The target is small ribosomal subunit protein eS12 from Caenorhabditis elegans: MSDAGGDVQVAPAAVAQGPMDKEGALRAVLRAAHHADGLAKGLHETCKALDKREAHFCVLAENCDEPQYVKLVETLCAEHQIPLIKVADKKIIGEYCGLCKYDKEGKARKVVGCSSAVVTNWGNEEQGRAILTDYFASKN

The starting antibody Fv, numbered sequentially along each chain, is: VH: EVQLVESGGGLVQPGGSLRLSCAASGFTFDDYNMNWVRQAPGKGLEWVSWIESIEDTTYYADSVKGRFTISRDNAKNSLSLQMNSLRDEDTAVYYCARDATESDLLGMAVWGQGTTVTVSS VL: DIQMTQSPSSVSASVGDRVTITCRASQGIMFMVAWYQQKPGKAPKFLIYAAILLKSGVPSRFSGSGSGTDFTLTISSLQPEDFATYYCLQVDEFPLTFGGGTKVEIK

Computed backbone of the complex, before any changes:
Amino acid sequence: MSDAGGDVQVAPAAVAQGPMDKEGALRAVLRAAHHADGLAKGLHETCKALDKREAHFCVLAENCDEPQYVKLVETLCAEHQIPLIKVADKKIIGEYCGLCKYDKEGKARKVVGCSSAVVTNWGNEEQGRAILTDYFASKN
Amino acid sequence: EVQLVESGGGLVQPGGSLRLSCAASGFTFDDYNMNWVRQAPGKGLEWVSWIESIEDTTYYADSVKGRFTISRDNAKNSLSLQMNSLRDEDTAVYYCARDATESDLLGMAVWGQGTTVTVSS
Amino acid sequence: DIQMTQSPSSVSASVGDRVTITCRASQGIMFMVAWYQQKPGKAPKFLIYAAILLKSGVPSRFSGSGSGTDFTLTISSLQPEDFATYYCLQVDEFPLTFGGGTKVEIK
Repeated sequence: MSDAGGDVQVAPAAVAQGPMDKEGALRAVLRAAHHADGLAKGLHETCKALDKREAHFCVLAENCDEPQYVKLVETLCAEHQIPLIKVADKKIIGEYCGLCKYDKEGKARKVVGCSSAVVTNWGNEEQGRAILTDYFASKN
Repeated sequence: EVQLVESGGGLVQPGGSLRLSCAASGFTFDDYNMNWVRQAPGKGLEWVSWIESIEDTTYYADSVKGRFTISRDNAKNSLSLQMNSLRDEDTAVYYCARDATESDLLGMAVWGQGTTVTVSS
Repeated sequence: DIQMTQSPSSVSASVGDRVTITCRASQGIMFMVAWYQQKPGKAPKFLIYAAILLKSGVPSRFSGSGSGTDFTLTISSLQPEDFATYYCLQVDEFPLTFGGGTKVEIK
């Protein structure tokens, strides 16, 4: 047992007891990128980031209501050779990208959905970046 | 059923004021950015103003800056347009329109039937 | 501000004809264009977004193309219900701006 994890249920981010999984890595990376001003949110900003060759990877929501929107993002990522990770719900992307309000306990409220986002700056999240980089390598 | 219903149009003299309202139903109003678009008789469409879903960000066409104010009341599912210092060229049908998606700017997918503003001496 | 120059201003056509409408942006806007159909006395109907993507429920005879500054709406085989005025809209930057419209009329 480690007292290093003594912050037993207060912090929303740290998991002192277990290895970071893919979803935890994505959350950590998106939060770090958000704080580093390294997110392009939605189709317009994504396209500008791709044109500037600043994109590291893209996150896409599976529950987007427009199938052709999803196909376009997939095509753009393939054409630019940008890794793509999908999540089940656009509210997940919205929260991780900071499209929400936070209450005094740090819990996300009033989350606005986001169908796609691109990371242009990884920020200071080495563990999550390593996990996602391994994931993207395994999909090739 | 997704609906937008405008109200508050009417006849007003130049220099006057008018407040338009738009009642939204059938969707989560707080999730969407909203627009006003107008169309003068026999003319094309003109975008007027936009307001972000939960932040205070607004934008205006140059033709209305300083005279018109867009606002929303998310608790009442209501969009408003306060129009001051009205001019003859403000005569139009005014449409309330919802953006197609929550966080992307792709166009306006849901429209009301419009309310008519006539500015005449 | 971005100007959208739409042409032609009107076109006369018969049922079954191929109709092409163009918009030109005064600066590059990538593919940030929407297309609308409007019938007299009615609100506009959203047809196409991102220059090329059909809104769900829009007939496949409508298609969009172009990127950068030059954009095209095509109706591959005109139907009686397609006689209307069509508008492009740029959504690249505020203020949002419509083209001047193209009225498609029965010959």

All the structures are modeled, and every effect on binding is a computed estimate that no experiment has tested.

We begin with heavy p.Leu106Gly + light p.Met30Arg + light p.Met32Phe. In the starting design, our first reference, the leucine rests on target Leu43 and Tyr69, light Met30 on target Cys47 and Lys48, and light Met32 on target His44. This variant ranks lower. The arginine pairs with target Asp51 but sits near the positive Lys48, the phenylalanine meets His44 and Cys47, and the glycine holds no lasting contact. Lost hydrophobic packing may be the cost, though the swaps are not separated.

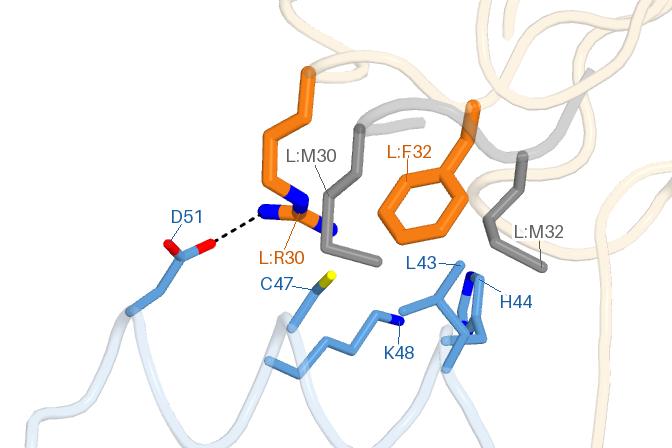
Light p.Met30Arg + light p.Met32Phe near target His44, Cys47, Lys48 and Asp51, with old side chains gray, new ones orange and target residues blue. Each close-up shows one of several predicted models, with close polar atoms joined by dashes; the text follows the consensus of the predictions, so the two can differ.

Next comes light p.Tyr49Val + light p.Ala50Trp + light p.Leu54Ser. The framework tyrosine hydrogen-bonds to target Glu66, the alanine grazes Leu43 and Leu72, and the leucine's backbone bonds to Gln68. Predicted affinity is about the same, so the reference stays. The tryptophan covers target Leu43, Cys47, Tyr69 and Leu72, the valine meets Tyr69, and the serine keeps the backbone bond. Added packing may offset the lost Glu66 bond.

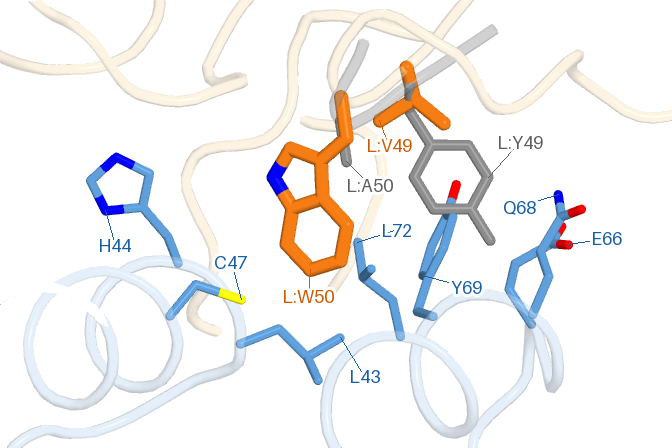
Light p.Ala50Trp + light p.Tyr49Val beside target Leu43, Glu66, Tyr69 and Leu72.

Now take light p.Leu53Ser, in CDR-L2, where the leucine lies against target Gln68 and Leu72. The swap is predicted to boost binding, and this becomes the reference. The serine only brushes those residues, and light Leu54 loses its backbone bond to target Gln68. The contacts do not explain the gain.

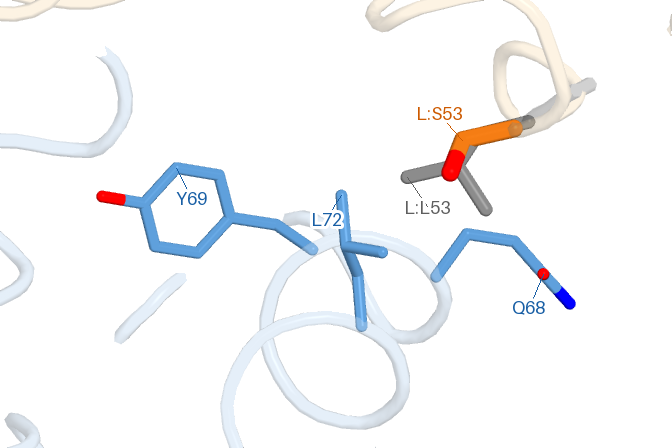
Light p.Leu53Ser with target Gln68, Tyr69 and Leu72.

On that background we have light p.Met30Val + light p.Met32Ser + light p.Asp92Glu. Between them, the methionines touch target Leu43, His44, Cys47 and Lys48, while the aspartate hydrogen-bonds to His44. The ranking hardly moves, and the reference holds. Both smaller residues nearly lose contact, but the glutamate bonds to target His44 and forms a salt bridge with Lys48, perhaps compensating.

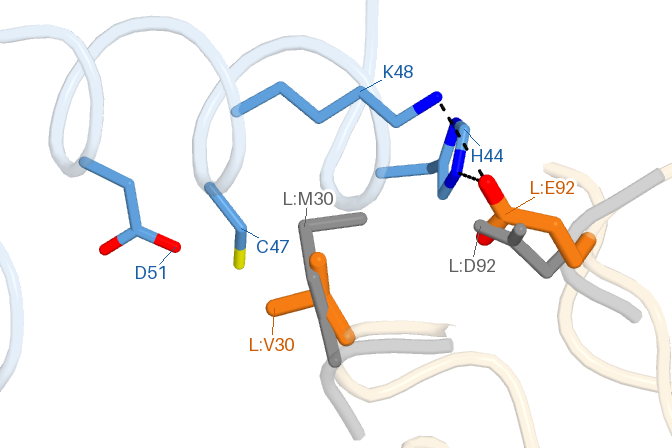
Light p.Met30Val + light p.Asp92Glu near target His44, Cys47, Lys48 and Asp51.

Consider light p.Met30Arg + light p.Phe31Ile + light p.Lys55His. The methionine contacts target His44, Cys47 and Lys48, the phenylalanine contacts Leu43, Cys47 and Leu76, and the lysine pairs with Glu66. This variant ranks slightly higher and is carried forward. The arginine adds a salt bridge to target Asp51, the isoleucine retains Cys47 and Leu76, and the histidine hydrogen-bonds to Glu66. The new charge pair may help, but it also appears in our first, lower-ranked variant.

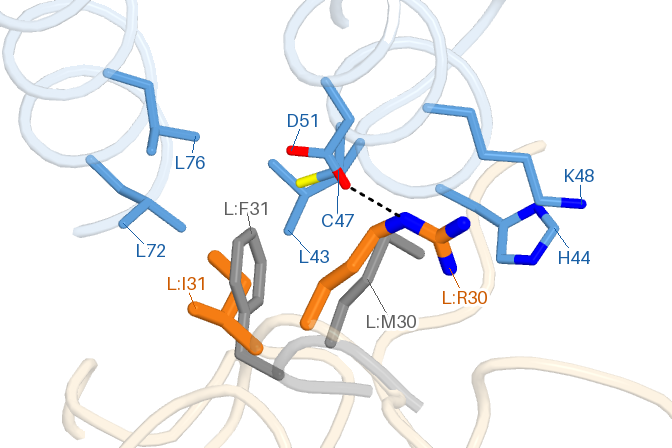
Light p.Met30Arg + light p.Phe31Ile beside target Cys47, Lys48, Asp51 and Leu76.

We turn to heavy p.Asp31Gln + light p.Ser53Leu + light p.Leu54Ile. The aspartate pairs with target Lys91, the serine skims Gln68 and Leu72, and the leucine's backbone bonds to Gln68. The score is essentially level, leaving the reference in place. The glutamine trades the salt bridge for backbone bonds to target Val111 and Gly113. Light Leu53 regains its packing and light Ile54 keeps the backbone bond, so the changes may simply balance.

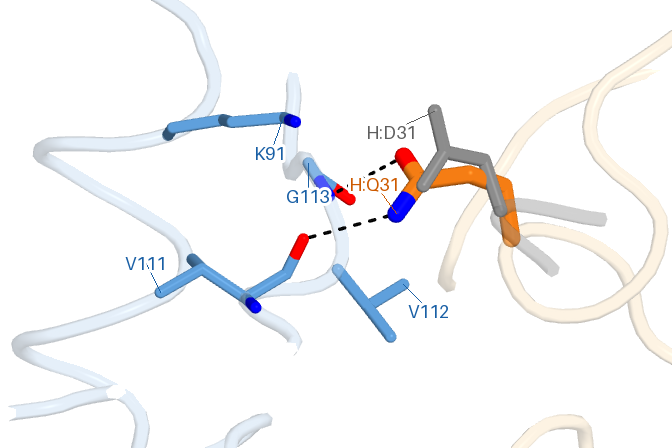
Heavy p.Asp31Gln with target Lys91, Val111, Val112 and Gly113.

What about heavy p.Ile54Asp? This CDR-H2 isoleucine leans on the target's loop residues Leu99, Cys100 and Val112. By the model, the variant is about as likely to bind, and it is not kept. The aspartate scarcely reaches target Lys101, which suggests that the lost hydrophobic packing contributes little.

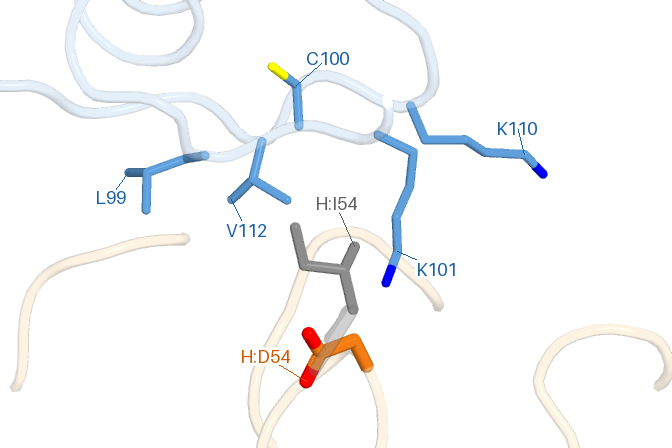
Heavy p.Ile54Asp near target Leu99, Cys100, Lys101 and Val112.

Here is heavy p.Asp31Gln alone, replacing the CDR-H1 partner of target Lys91. Predicted affinity barely changes, and the reference stands. The amide again bonds to the backbone of target Val111 and Gly113, and the side chain rests on Val112, apparently an even exchange for the salt bridge.

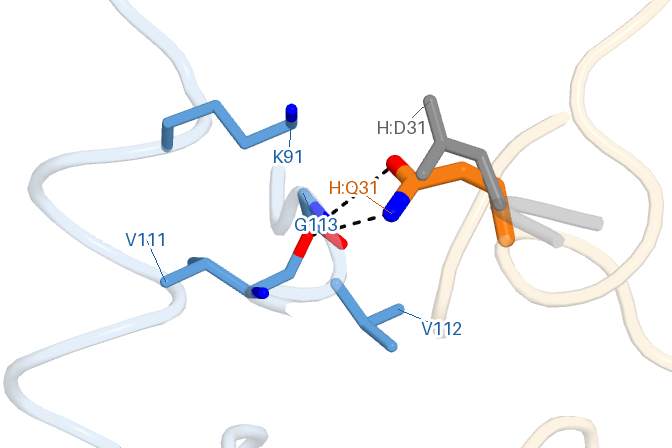
Heavy p.Asp31Gln beside target Lys91 and Val111 to Gly113.

Now we combine heavy p.Asp31Gln + heavy p.Ser103Ala + light p.Leu54Ile. The aspartate pairs with target Lys91, the CDR-H3 serine bonds to the Gly113 backbone and touches Cys114, and the leucine's backbone bonds to Gln68. This variant is superior by the score and becomes the reference. The alanine keeps target Cys114, the isoleucine keeps Gln68, and the glutamine bonds to Val111 and Gly113. Possibly glutamine fits better without a serine sharing Gly113, but no single swap can take the credit.

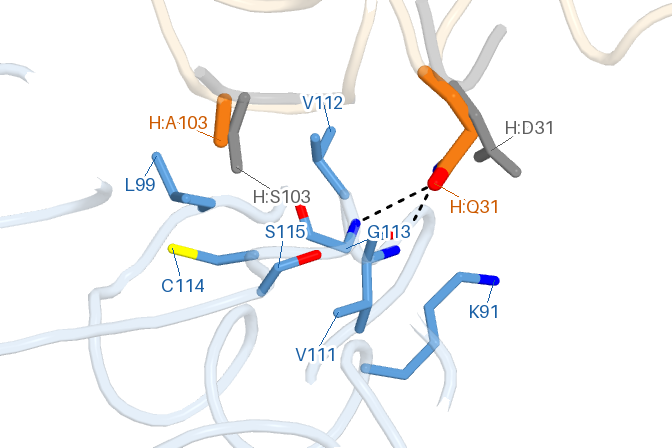
Heavy p.Ser103Ala + heavy p.Asp31Gln near target Lys91, Val111, Gly113 and Cys114.

From there we try heavy p.Ala103Trp + heavy p.Leu105Asn + light p.Asp92Gln. The alanine touches target Cys114, the leucine touches His44, and the aspartate's backbone bonds to His44 and Lys48. The variant ties with the reference, which remains. The tryptophan spreads over target Lys41, Leu99 and Cys114, while both new amides only graze His44. Gains on one patch may cancel losses on the other.

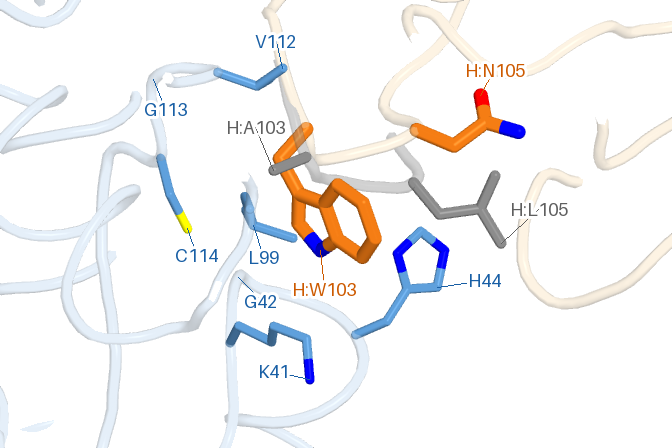
Heavy p.Ala103Trp + heavy p.Leu105Asn with target Lys41, His44, Leu99 and Cys114.

A related variant is heavy p.Ala103Ser + heavy p.Leu105Asn + light p.His55Tyr. The old residues contact target Cys114, His44 and Glu66, respectively. Binding is predicted to stay much the same, so nothing is carried forward. The serine recovers its bond to target Gly113, the asparagine disengages, and the tyrosine lies against Glu66. Light Tyr49 and light Ser56 now bond to that glutamate, perhaps compensating. The tie also cautions against treating heavy Ala103 as essential.

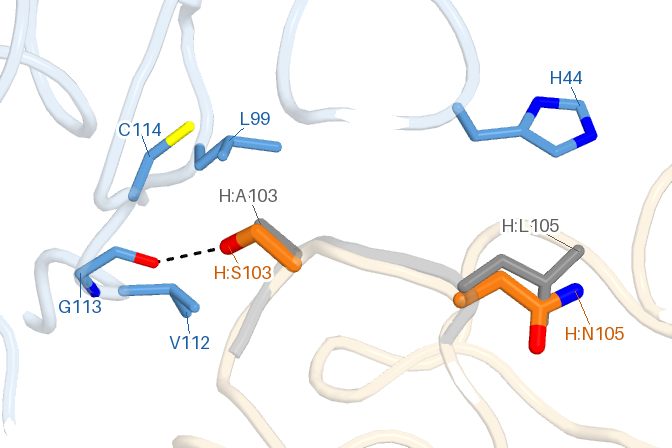
Heavy p.Ala103Ser + heavy p.Leu105Asn beside target His44, Gly113 and Cys114.

Look next at heavy p.Ile54Phe + light p.Ile31Ala + light p.Ile54His. The first isoleucine contacts target Cys100, Lys101 and Val112, the second contacts Cys47, Leu72 and Leu76, and the third bonds through its backbone to Gln68. Predicted affinity is slightly lower, and we keep the reference. The phenylalanine additionally reaches target Leu99 and Lys110, and the histidine preserves the backbone bond, but the alanine loses contact. Uncovering that hydrophobic patch on the target's helices is a plausible cause.

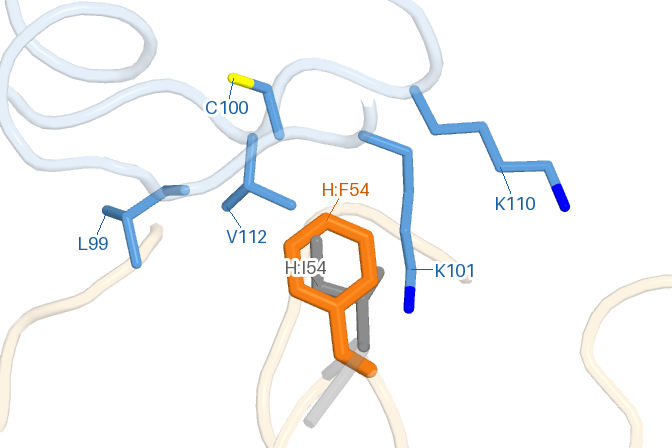
Heavy p.Ile54Phe near target Leu99, Cys100, Lys101, Lys110 and Val112.

Then there is heavy p.Thr101Leu + light p.Ser53Leu + light p.Ile54Leu. The threonine rests on target Glu66, the serine brushes Gln68 and Leu72, and the isoleucine's backbone bonds to Gln68. This ranks alongside the reference without replacing it. Heavy Leu101 meets target Cys64 and Tyr69, light Leu53 packs more fully, and the backbone bond survives. Extra hydrophobic contact here seems to bring no net benefit.

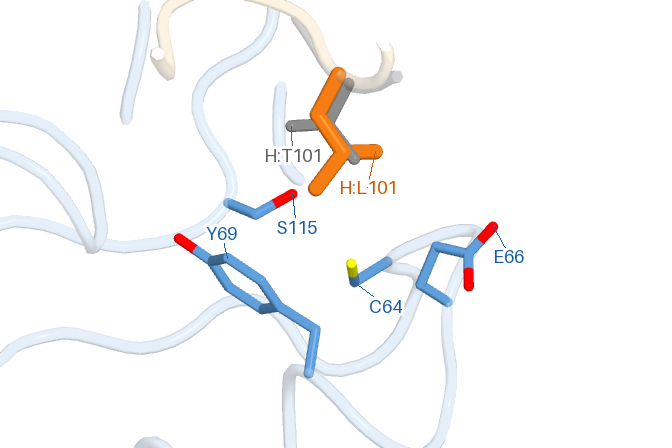
Heavy p.Thr101Leu with target Cys64, Glu66 and Tyr69.

In heavy p.Ser53Glu, the outgoing CDR-H2 serine just skims target Val112. The model finds no clear difference, and the reference is unchanged. The longer glutamate lies against that valine but gains no charge partner, which may be why it adds little.

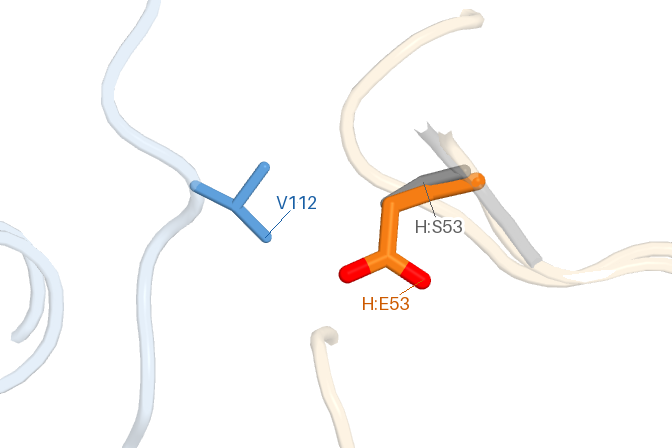
Heavy p.Ser53Glu beside target Val112.

Take heavy p.Thr101Leu + heavy p.Asp104Tyr + light p.Arg30Ile. The threonine touches target Glu66, the aspartate bonds to Tyr69 and the backbone of Leu43 and His44, and the arginine pairs with Asp51. These swaps are predicted to diminish binding and are dropped. The leucine adds packing and the tyrosine keeps the bond to target Tyr69, but the backbone bonds vanish, neighboring contacts with His44 go, and the isoleucine cannot pair with Asp51. A small carboxylate suits the exposed backbone amides at a helix's start, so its removal is a likely, though not isolated, cause.

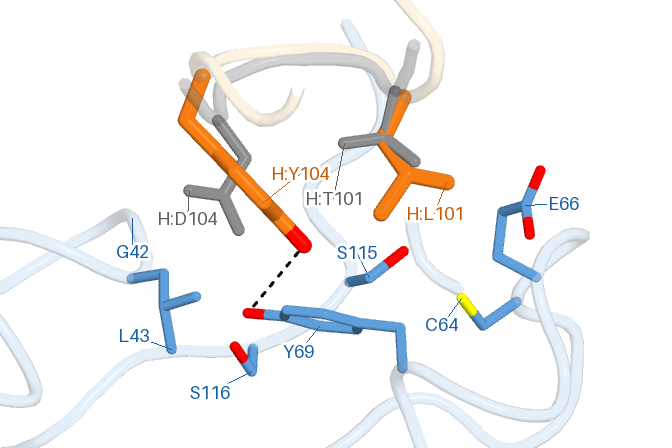
Heavy p.Asp104Tyr + heavy p.Thr101Leu near target Gly42, Leu43, Cys64, Glu66 and Tyr69.

The best design overall therefore carries heavy p.Asp31Gln + heavy p.Ser103Ala + light p.Met30Arg + light p.Phe31Ile + light p.Leu53Ser + light p.Leu54Ile + light p.Lys55His. It ranks far higher than the start, and its interface is predicted with confidence.

Its sequence is: VH: EVQLVESGGGLVQPGGSLRLSCAASGFTFDQYNMNWVRQAPGKGLEWVSWIESIEDTTYYADSVKGRFTISRDNAKNSLSLQMNSLRDEDTAVYYCARDATEADLLGMAVWGQGTTVTVSS VL: DIQMTQSPSSVSASVGDRVTITCRASQGIRIMVAWYQQKPGKAPKFLIYAAISIHSGVPSRFSGSGSGTDFTLTISSLQPEDFATYYCLQVDEFPLTFGGGTKVEIK

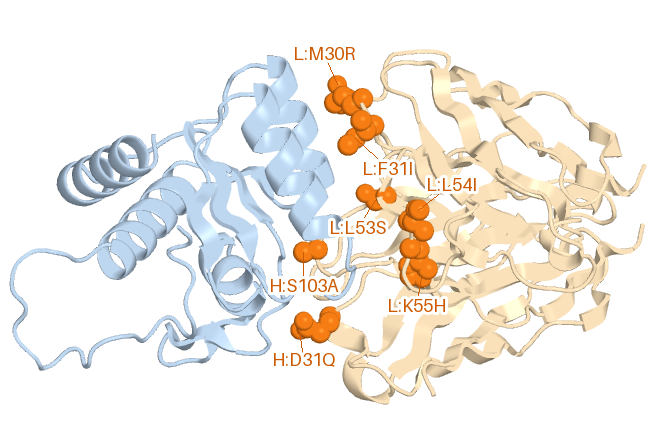
The whole final complex, with the target pale blue, the binder pale orange and side chains that differ from the start as orange spheres.

So what does this target want from a binder? The predictions favor a firm hold on the helix beginning at target Leu43. That means an aspartate at heavy 104 to accept backbone hydrogen bonds, and a hydrophobic leucine at heavy 106 against target Leu43 and Tyr69. Farther along, they favor a sizable hydrophobic residue at light 31 over target Cys47 and Leu76 and, more tentatively, arginine at light 30 facing target Asp51. These preferences are all inferred from combined swaps.

Around that core, the favored arrangement has glutamine at heavy 31 bonding to the target's loop backbone, together with alanine at heavy 103, and a hydrogen-bonding partner for target Glu66 at or near light 55. A small serine at light 53 gives the only gain from a lone swap, although leucine returns in combinations without a clear penalty. Light 54 bonds through its backbone and accepts several side chains, while heavy 53 and heavy 54 also tolerate change.

The predictions argue against stripping heavy 106 or light 31 down to a tiny residue, and against a bulky aromatic at heavy 104. Nor do they reward bulk for its own sake, since variants with larger side chains repeatedly touch more of the target without ranking higher.